Target, a Cd(II)/Pb(II)-responsive transcriptional regulator from Pseudomonadota: MRIGELAQSCCVDADTIRFYEKRGLLPPPQRQSNGYRSFDTQHVERLAFIRHCRALDMSLAEIQRLLDAGSHPDADCGDINALIDNHLDTLRQRIASMQALEQQLQALRSRCGEHRAVEACGILNELTAVAIGSVSDGAGVEIGPGADDGAGER

Starting binder, an 84-residue minibinder: GPKEIFKEYVDNNDFEKAKEFFEEVIEYLDDKKEFMSFAFDVIDDKRENGELSKEQLESLIELEDLAMDFLEEFMLNVEYPDDQ

Co-folded model of the target and the binder:
């Protein structure tokens, strides 16, 4: 099948299929005599697998490691287990960061329970006060240098 | 616009000028992905409907490969930055 047919069948954009080919996530397609890339059911199955892994928020590097591991069906699955455990740890860190952000926004929202004029808005006043009053007193906002919670994309 | 100029070069079998034009404009376009998608469609249509010599087909494949290289770079920088 041609790339347009593959894209439609798998619900994956043709440019994404081209990108996965360049990255080595898809087997190289056969070329027809007219130079068209010809894809088969193996490509359909591979795209479905990649799409599922992406839905689990896995990186392309992690997907490649799973694909490499899958080419050794008799091998111990300890490497796969470790990969999933590392991905879970990354996801847990992102959840914790988002929960911390949620708590900050909830606290901010609680400063104004009623509709008021903007000049009297506790939310806007707090945001303005924090932005202007850089915490020069040394007891200010300490966000640890290593609190960068691996906020990867998406 | 750039799409019409690129298509004109491809329609006229001027694949070397199409490559040069693609390289010249791609860095300055606001919507690079839209232009690349258009370019792939034009190339695919030319391959299907064109009566190309062996040398012309090889040159068209080289144009496609160039566009594939730019697509890879774009996707890594914009859509998959954590996978670089």

The site on the target centres on a helical stretch bearing Asp15, Arg18, Phe19, Lys22 and Arg23. Arg31, Asn34, Gly35, Tyr36 and Arg37 form a neighbouring patch of strand and loop, while Ser59, Leu60 and Ala61 form another patch. The binder meets this arginine-rich surface with helix 3, helix 4 and its C-terminal loop. All structures and effects on binding here are a model's estimates, not measurements.

## Mutant 1: p.Glu72Tyr

Predicted effect on affinity, p.Glu72Tyr: beneficial. Glu72, in binder helix 4, lies against target Phe19, Lys22 and Arg23 and forms a salt bridge with Arg23. Tyrosine gives up the bridge but keeps the packing, and its ring plausibly suits the phenylalanine and long basic side chains better.

Other contacts shift too. Binder Lys33 and Met75 now touch target Asp15, and the backbone of binder Asp83 hydrogen-bonds to Arg23. Binder Lys33, Leu76 and Tyr80 lose their links to target Asp13, Arg23 and Tyr20, respectively. This mutant becomes the current lead.

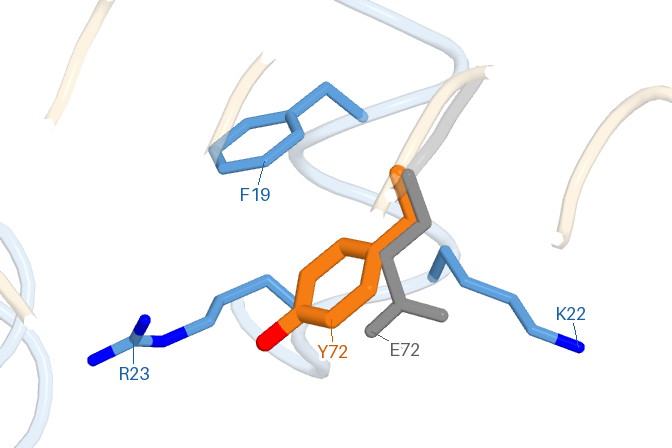
The p.Glu72Tyr edit beside target Phe19, Lys22 and Arg23, with the old side chain gray, the new one orange and target residues blue. Only one of the repeated predictions is pictured each time, with dashes for its possible hydrogen bonds; a bond that most other predictions lack is treated as absent in the text.

## Mutant 2: p.Met68Ile

Predicted binding to the target under p.Met68Ile is preserved. In helix 4, methionine rests on target Arg18, whereas isoleucine rests on target Lys22, and binder Ile61 loses touch with target Arg31. Either nonpolar residue can apparently find the carbon stem of a basic side chain here. The current lead stands.

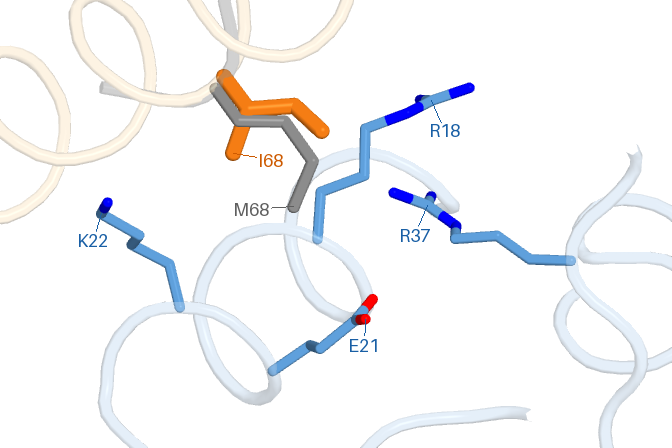
The p.Met68Ile edit with target Arg18, Glu21, Lys22 and Arg37.

## Mutant 3: p.Ser37Gly and p.Asp69Leu

With p.Ser37Gly and p.Asp69Leu, the binder is predicted to bind less tightly. Glycine removes the hydrogen bond from binder Ser37, in helix 3, to target Asp15. In helix 4, leucine trades a salt bridge with target Lys22 for a glancing contact. Either loss could contribute, as could glycine's tendency to loosen a helix. Neither edit is kept.

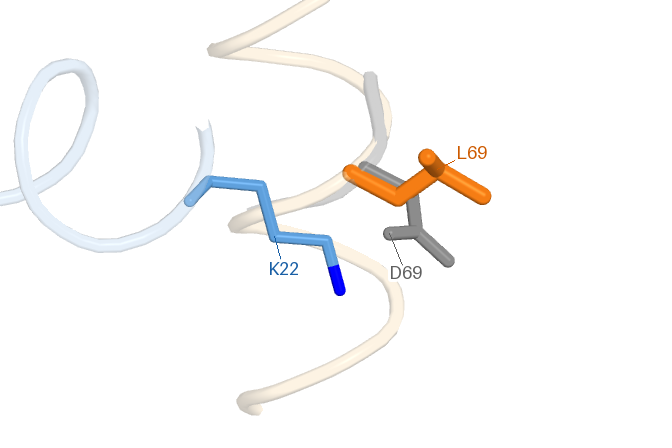
The p.Asp69Leu edit with target Lys22.

## Mutant 4: p.Leu71Tyr

The p.Leu71Tyr mutant falls far below the current lead in predicted binding. Leu71 extends from helix 4 onto target Asp15 and Arg18. With tyrosine, the model cannot place the binder reliably, so the new contacts are unknown. The space may be closely fitted to leucine, which is retained.

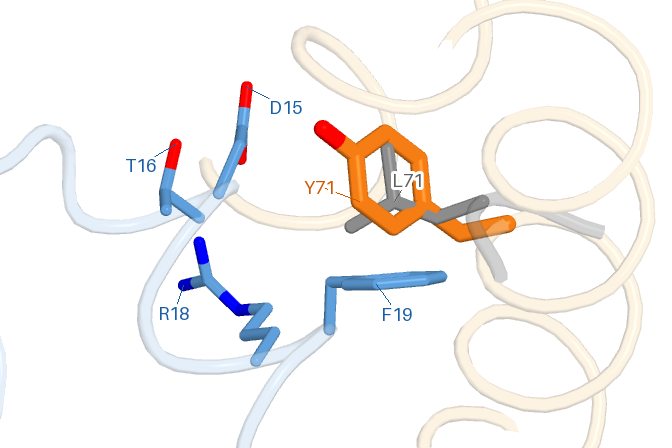
The p.Leu71Tyr edit with target Asp15, Thr16, Arg18 and Phe19.

## Mutant 5: p.Leu71Gly and p.Tyr72Glu

Predicted effect on affinity, p.Leu71Gly with p.Tyr72Glu: strongly detrimental. The pair removes the leucine lying on target Asp15 and Arg18 and the ring lying on target Phe19, Lys22 and Arg23. No dependable complex emerges. Reverting to Glu72 only restores the starting sequence, so the further damage likely comes from Gly71. Both edits are dropped.

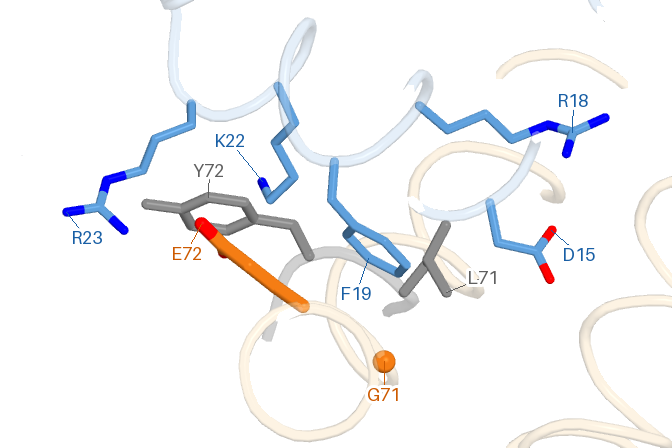
The p.Leu71Gly and p.Tyr72Glu edits with target Asp15, Arg18, Phe19, Lys22 and Arg23.

## Mutant 6: p.Asp82Tyr and p.Asp83Gln

Modelled binding under p.Asp82Tyr and p.Asp83Gln is impaired. Both positions lie in the binder's C-terminal loop. Asp82 forms a salt bridge with target Arg154, while tyrosine finds no lasting partner. Asp83 touches target Ser59 and Leu60, hydrogen-bonds to the backbone of Leu60 and Ala61, and bonds to Arg23 through its own backbone. Glutamine keeps only the Ser59 contact. A short carboxylate may suit those backbone groups best, though the edits are not separated here. The current lead is unchanged.

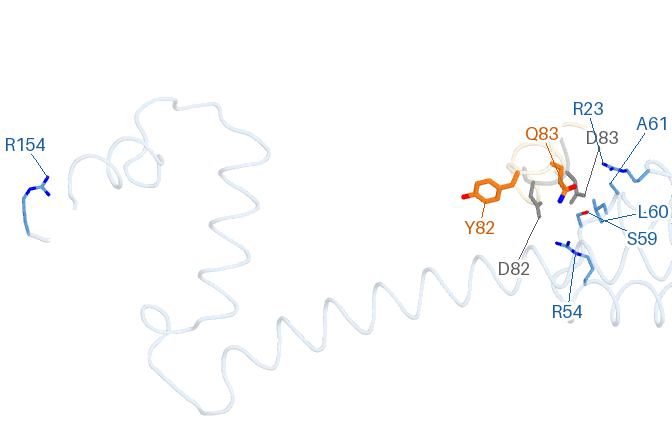
The p.Asp82Tyr and p.Asp83Gln edits with target Arg23, Ser59, Leu60, Ala61 and Arg154.

## Mutant 7: p.Phe40Tyr and p.Glu64Asp

With p.Phe40Tyr and p.Glu64Asp, the modelled binder appears to hold the target far less tightly. Tyr40, in helix 3, sits on target Arg18 as phenylalanine does. In helix 4, Glu64 bridges target Arg31 and Arg37, but aspartate in this mutant pairs only with Arg37. Binder Arg47 also comes near the like charge of target Arg37, and binder Glu48 gains packing on target Arg2. Poorer charge pairing may contribute, but neither edit can be singled out. Both are discarded.

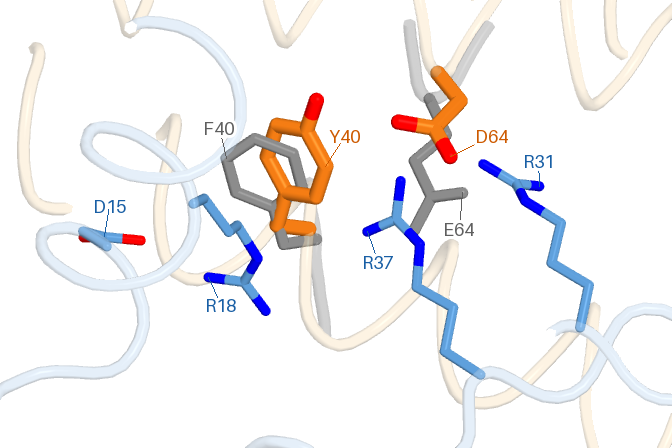
The p.Phe40Tyr and p.Glu64Asp edits with target Asp15, Arg18, Arg31 and Arg37.

## Mutant 8: p.Asp82Met

The p.Asp82Met mutant roughly matches the current lead in predicted binding. Methionine in the binder's loop loses the salt bridge to target Arg154 and makes no persistent contact instead. That bridge, to the very end of the target chain, seems dispensable, which casts suspicion on Gln83 in mutant 6. Asp82 stays.

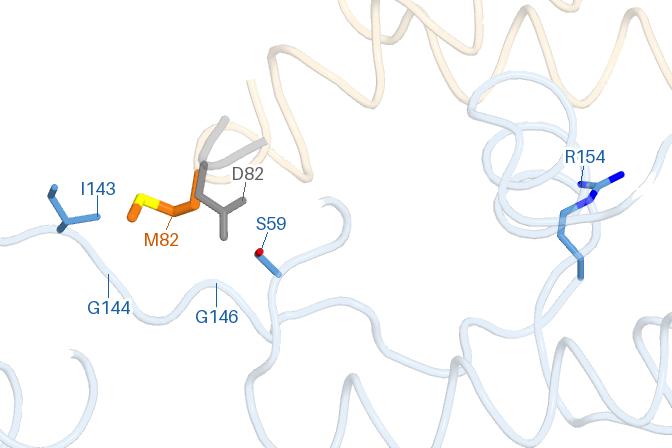
The p.Asp82Met edit with target Ser59, Ile143, Gly144, Gly146 and Arg154.

## Mutant 9: p.Tyr72Asn and p.Asp82Trp

Expected effect on affinity, p.Tyr72Asn with p.Asp82Trp: strongly detrimental. Asn72 still touches target Phe19 and Lys22 but no longer Arg23, and binder Met75 loses target Asp15. Trp82 gives up target Arg154 and gains nothing. Since losing Arg154 costs little in mutant 8, the smaller side chain at 72 is the likelier cause, although tryptophan may carry its own penalty. Neither edit is adopted.

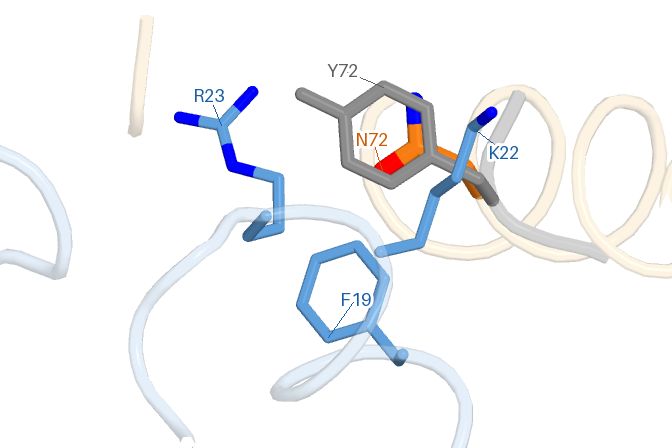
The p.Tyr72Asn edit with target Phe19, Lys22 and Arg23.

## Mutant 10: p.Leu71Ala

Predicted binding under p.Leu71Ala is severely impaired. Alanine loses leucine's hold on target Asp15 and Arg18. Binder Lys33 and Ser37 also let go of Asp15, and binder Asp83 loses its hydrogen bond to target Ala61. Alanine is well suited to helices, so missing packing is the more plausible cause. With both larger and smaller replacements faring badly, leucine seems to seat the interface through its particular shape. It remains in the current lead.

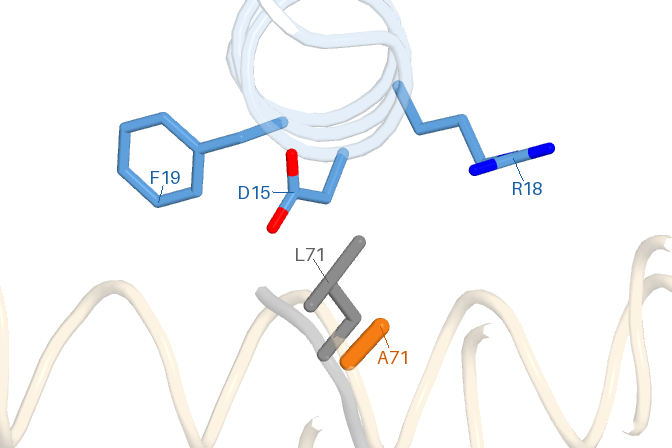
The p.Leu71Ala edit with target Asp15, Arg18 and Phe19.

## Mutant 11: p.Tyr80Asp

With p.Tyr80Asp, the binder is expected to bind less tightly. Tyr80, in the C-terminal loop, lies on target Phe19, Arg54 and Leu60. Aspartate keeps only Leu60 of these and adds a salt bridge to target Arg23. Binder Asp83 also bridges to Arg23, but loses its backbone bond to that residue and its contacts with target Ser59 and Ala61. The new charge pairs apparently cannot replace tyrosine's fit on this partly hydrophobic patch. Tyr80 is retained.

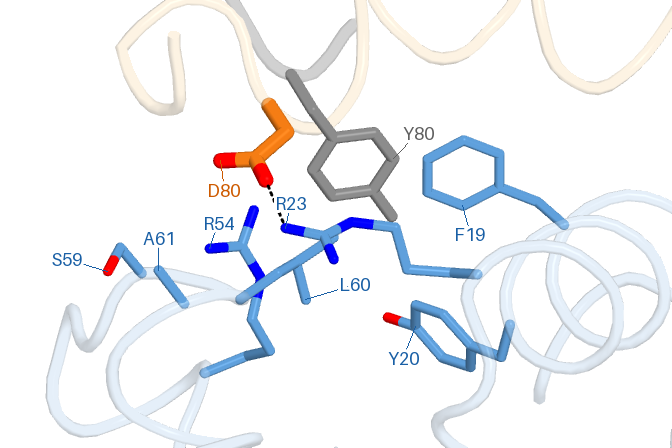
The p.Tyr80Asp edit with target Phe19, Tyr20, Arg23, Arg54 and Leu60.

## Mutant 12: p.Phe40Trp and p.Glu64Lys

The mutant carrying p.Phe40Trp and p.Glu64Lys trails the current lead by a wide margin in predicted binding. Its position on the target is uncertain. Lysine puts a positive charge where glutamate pairs with target Arg31 and Arg37, and tryptophan adds bulk where phenylalanine meets target Arg18. Repulsion, crowding or both could be responsible. The pair is set aside.

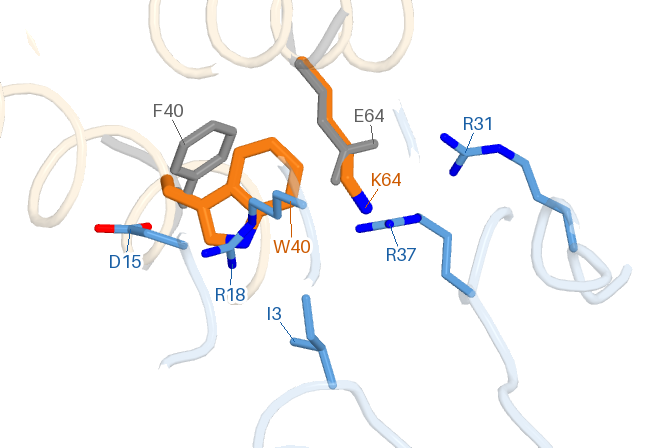
The p.Phe40Trp and p.Glu64Lys edits laid onto the earlier design's pose, with target Ile3, Asp15, Arg18, Arg31 and Arg37.

## Mutant 13: p.Leu71Lys and p.Tyr80Met

Predicted effect on affinity, p.Leu71Lys with p.Tyr80Met: strongly detrimental. Again the model settles on no reliable arrangement. Lysine could in principle pair with target Asp15, but it would also sit near target Arg18 and lacks leucine's branched shape. Methionine removes the ring that covers target Phe19, Arg54 and Leu60. Both positions have already proved sensitive, so either edit may be to blame, and neither is kept.

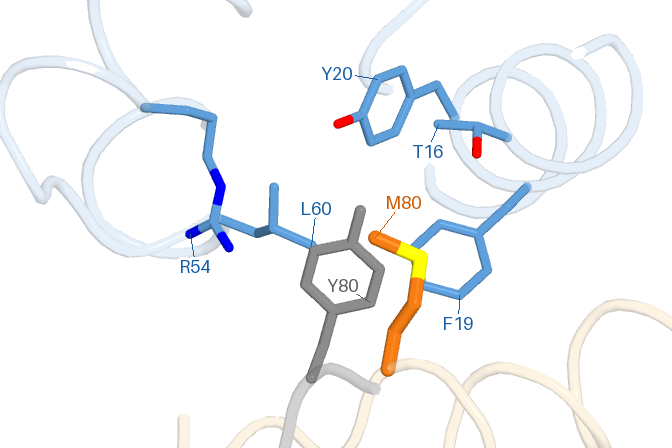
The p.Tyr80Met edit with target Thr16, Phe19, Tyr20, Arg54 and Leu60.

## Mutant 14: p.Lys33Tyr and p.Arg47His

Computed binding under p.Lys33Tyr and p.Arg47His is improved. Both edits are in helix 3. Arg47 packs against target Gly35 and Tyr36 and hydrogen-bonds to the Gly35 backbone, but sits near the like charge of target Arg31. Histidine keeps the packing, avoids that repulsion and forms backbone-mediated hydrogen bonds with target Asn34 instead.

Tyr33 only grazes target Asp15, which lysine packs against, and binder Ser37 loses its hydrogen bond there. The contacts suggest His47 as the source of the gain, but no mutant isolates it. Both edits enter the current lead.

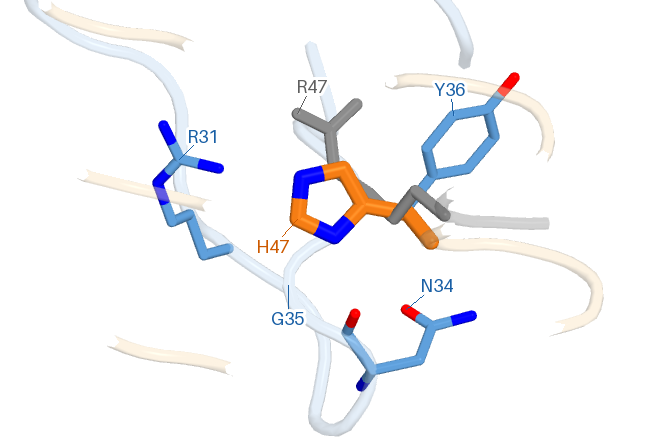
The p.Arg47His edit with target Arg31, Asn34, Gly35 and Tyr36.

## Mutant 15: p.Phe40Asn

With p.Phe40Asn, the binder is predicted to bind about as tightly. Asparagine maintains the helix 3 contact with target Arg18, while binder Tyr33 and Ser37 gain hydrogen bonds to target Asp15, with Tyr33 also packing there. A ring seems unnecessary at position 40, although the added bonds might offset its loss. The current lead keeps Phe40.

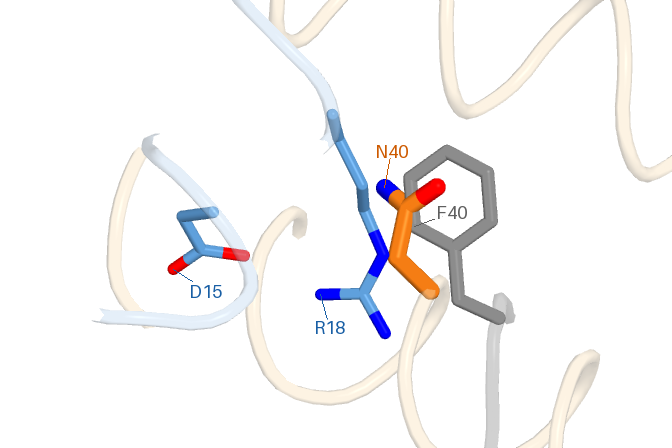
The p.Phe40Asn edit with target Asp15 and Arg18.

## Mutant 16: p.Leu57Phe and p.Tyr80Phe

The mutant with p.Leu57Phe and p.Tyr80Phe greatly underperforms the current lead in predicted binding, and no trustworthy binding geometry is found. Leu57, in helix 4, touches target Asn34, where a ring might not fit. Tyr80 lies on target Phe19 and Leu60, and phenylalanine removes only its hydroxyl. The known contacts do not explain so large a drop. Both edits are left behind.

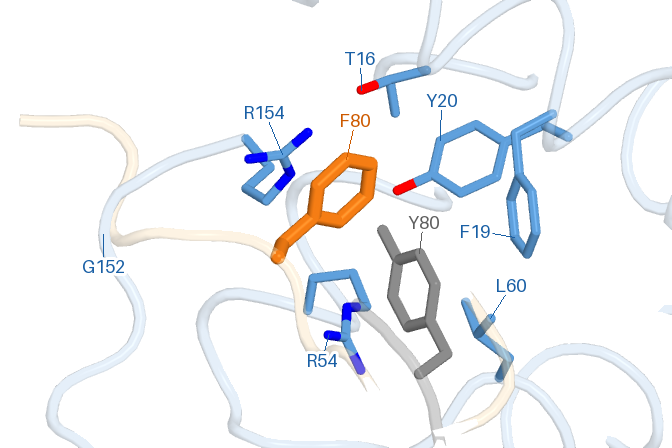
The p.Tyr80Phe edit laid onto the earlier design's pose, with target Phe19, Tyr20, Arg54 and Leu60.

## Mutant 17: p.Glu64Asp and p.Asp83Asn

Expected effect on affinity, p.Glu64Asp with p.Asp83Asn: detrimental. This time Asp64 keeps the salt bridges to both target Arg31 and Arg37, so the shorter acid can reach them. Asn83 loses the hydrogen bonds to target Arg23 and Leu60, along with the packing on Leu60. As in mutant 6, an amide at 83 accompanies a loosened loop, suggesting that the charge matters, though neither amide is tested alone. The current lead stands.

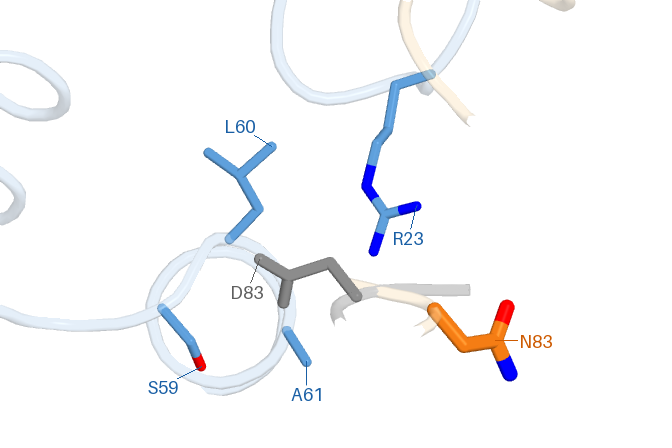
The p.Asp83Asn edit with target Arg23, Ser59, Leu60 and Ala61.

## Mutant 18: p.Asp69Ala

Predicted binding under p.Asp69Ala is preserved. Alanine in helix 4 loses the salt bridge to target Lys22 and hardly contacts it, so the bridge seems to add little. The decline in mutant 3 therefore more likely reflects Gly37 or leucine itself at 69. The edit is not carried forward.

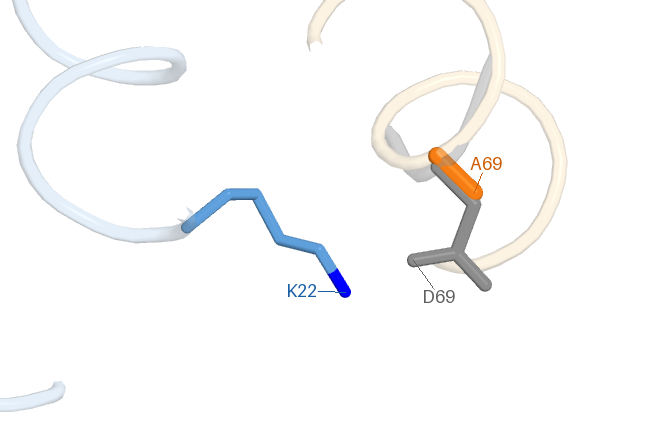
The p.Asp69Ala edit with target Lys22.

## Mutant 19: p.Met68Asp and p.Glu79Trp

With p.Met68Asp and p.Glu79Trp, the modelled binder appears to bind less tightly. Both lie in helix 4. In the current lead, Met68 spreads across target Arg18, Glu21, Lys22 and Arg37, and aspartate exchanges this packing for salt bridges with the arginines. Trp79 loses glutamate's contact with target Arg154. Binder Tyr33 gains a hydrogen bond and packing at target Asp15, and the backbone of binder Asp44 bonds to target Tyr36. These polar gains may not repay the lost nonpolar contact, but Trp79 could also be at fault. Neither edit is kept.

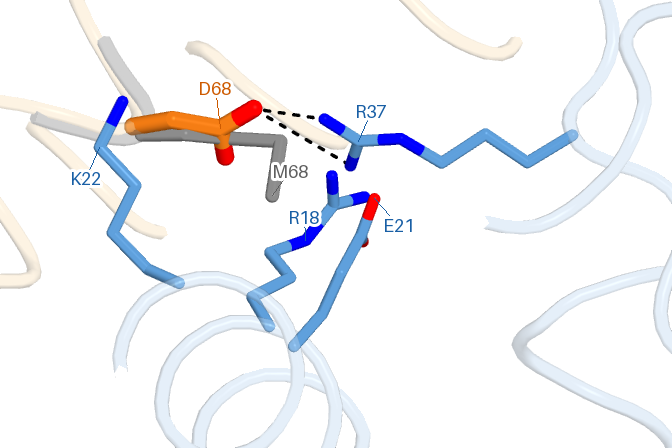
The p.Met68Asp edit with target Arg18, Glu21, Lys22 and Arg37.

## The final design

The best design overall is mutant 14, which carries p.Lys33Tyr, p.Arg47His and p.Glu72Tyr. It is predicted to bind far better than the starting binder, with a confidently modelled interface.

Final sequence: GPKEIFKEYVDNNDFEKAKEFFEEVIEYLDDKYEFMSFAFDVIDDKHENGELSKEQLESLIELEDLAMDFLYEFMLNVEYPDDQ

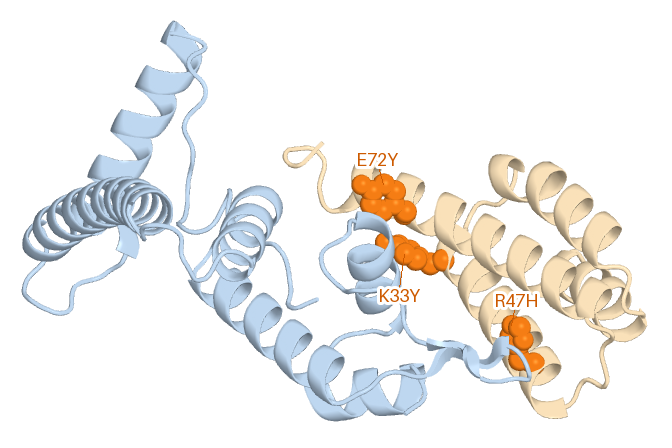
The whole final complex, with the target pale blue, the binder pale orange and the side chains that differ from the start as orange spheres.

## What this target wants

The predictions favor close packing along the target helix that runs from Asp15 to Arg23. The clearest preference is for leucine at binder position 71, against target Asp15 and Arg18. Tyrosine is favored at 72, across target Phe19, Lys22 and Arg23, and at 80, over target Phe19 and Leu60. Binder Met75 and Leu76 add further cover on Phe19, and position 68 accepts methionine or isoleucine.

Around this core, the predictions favor an acid at binder position 64, facing target Arg31 and Arg37, and aspartate at 83, against the target backbone near Leu60. Histidine at 47 appears to suit target Asn34, Gly35 and Tyr36. These preferences are less certain because they come from paired edits. Binder positions 40, 69 and 82 tolerate asparagine, alanine and methionine, respectively.

The predictions argue against resizing Leu71, replacing the tyrosines at 72 and 80 with small polar residues, and probably against placing positive charge near target Arg31 and Arg37. Despite the many arginines in this site, they do not favor giving up well-fitted packing for an extra salt bridge.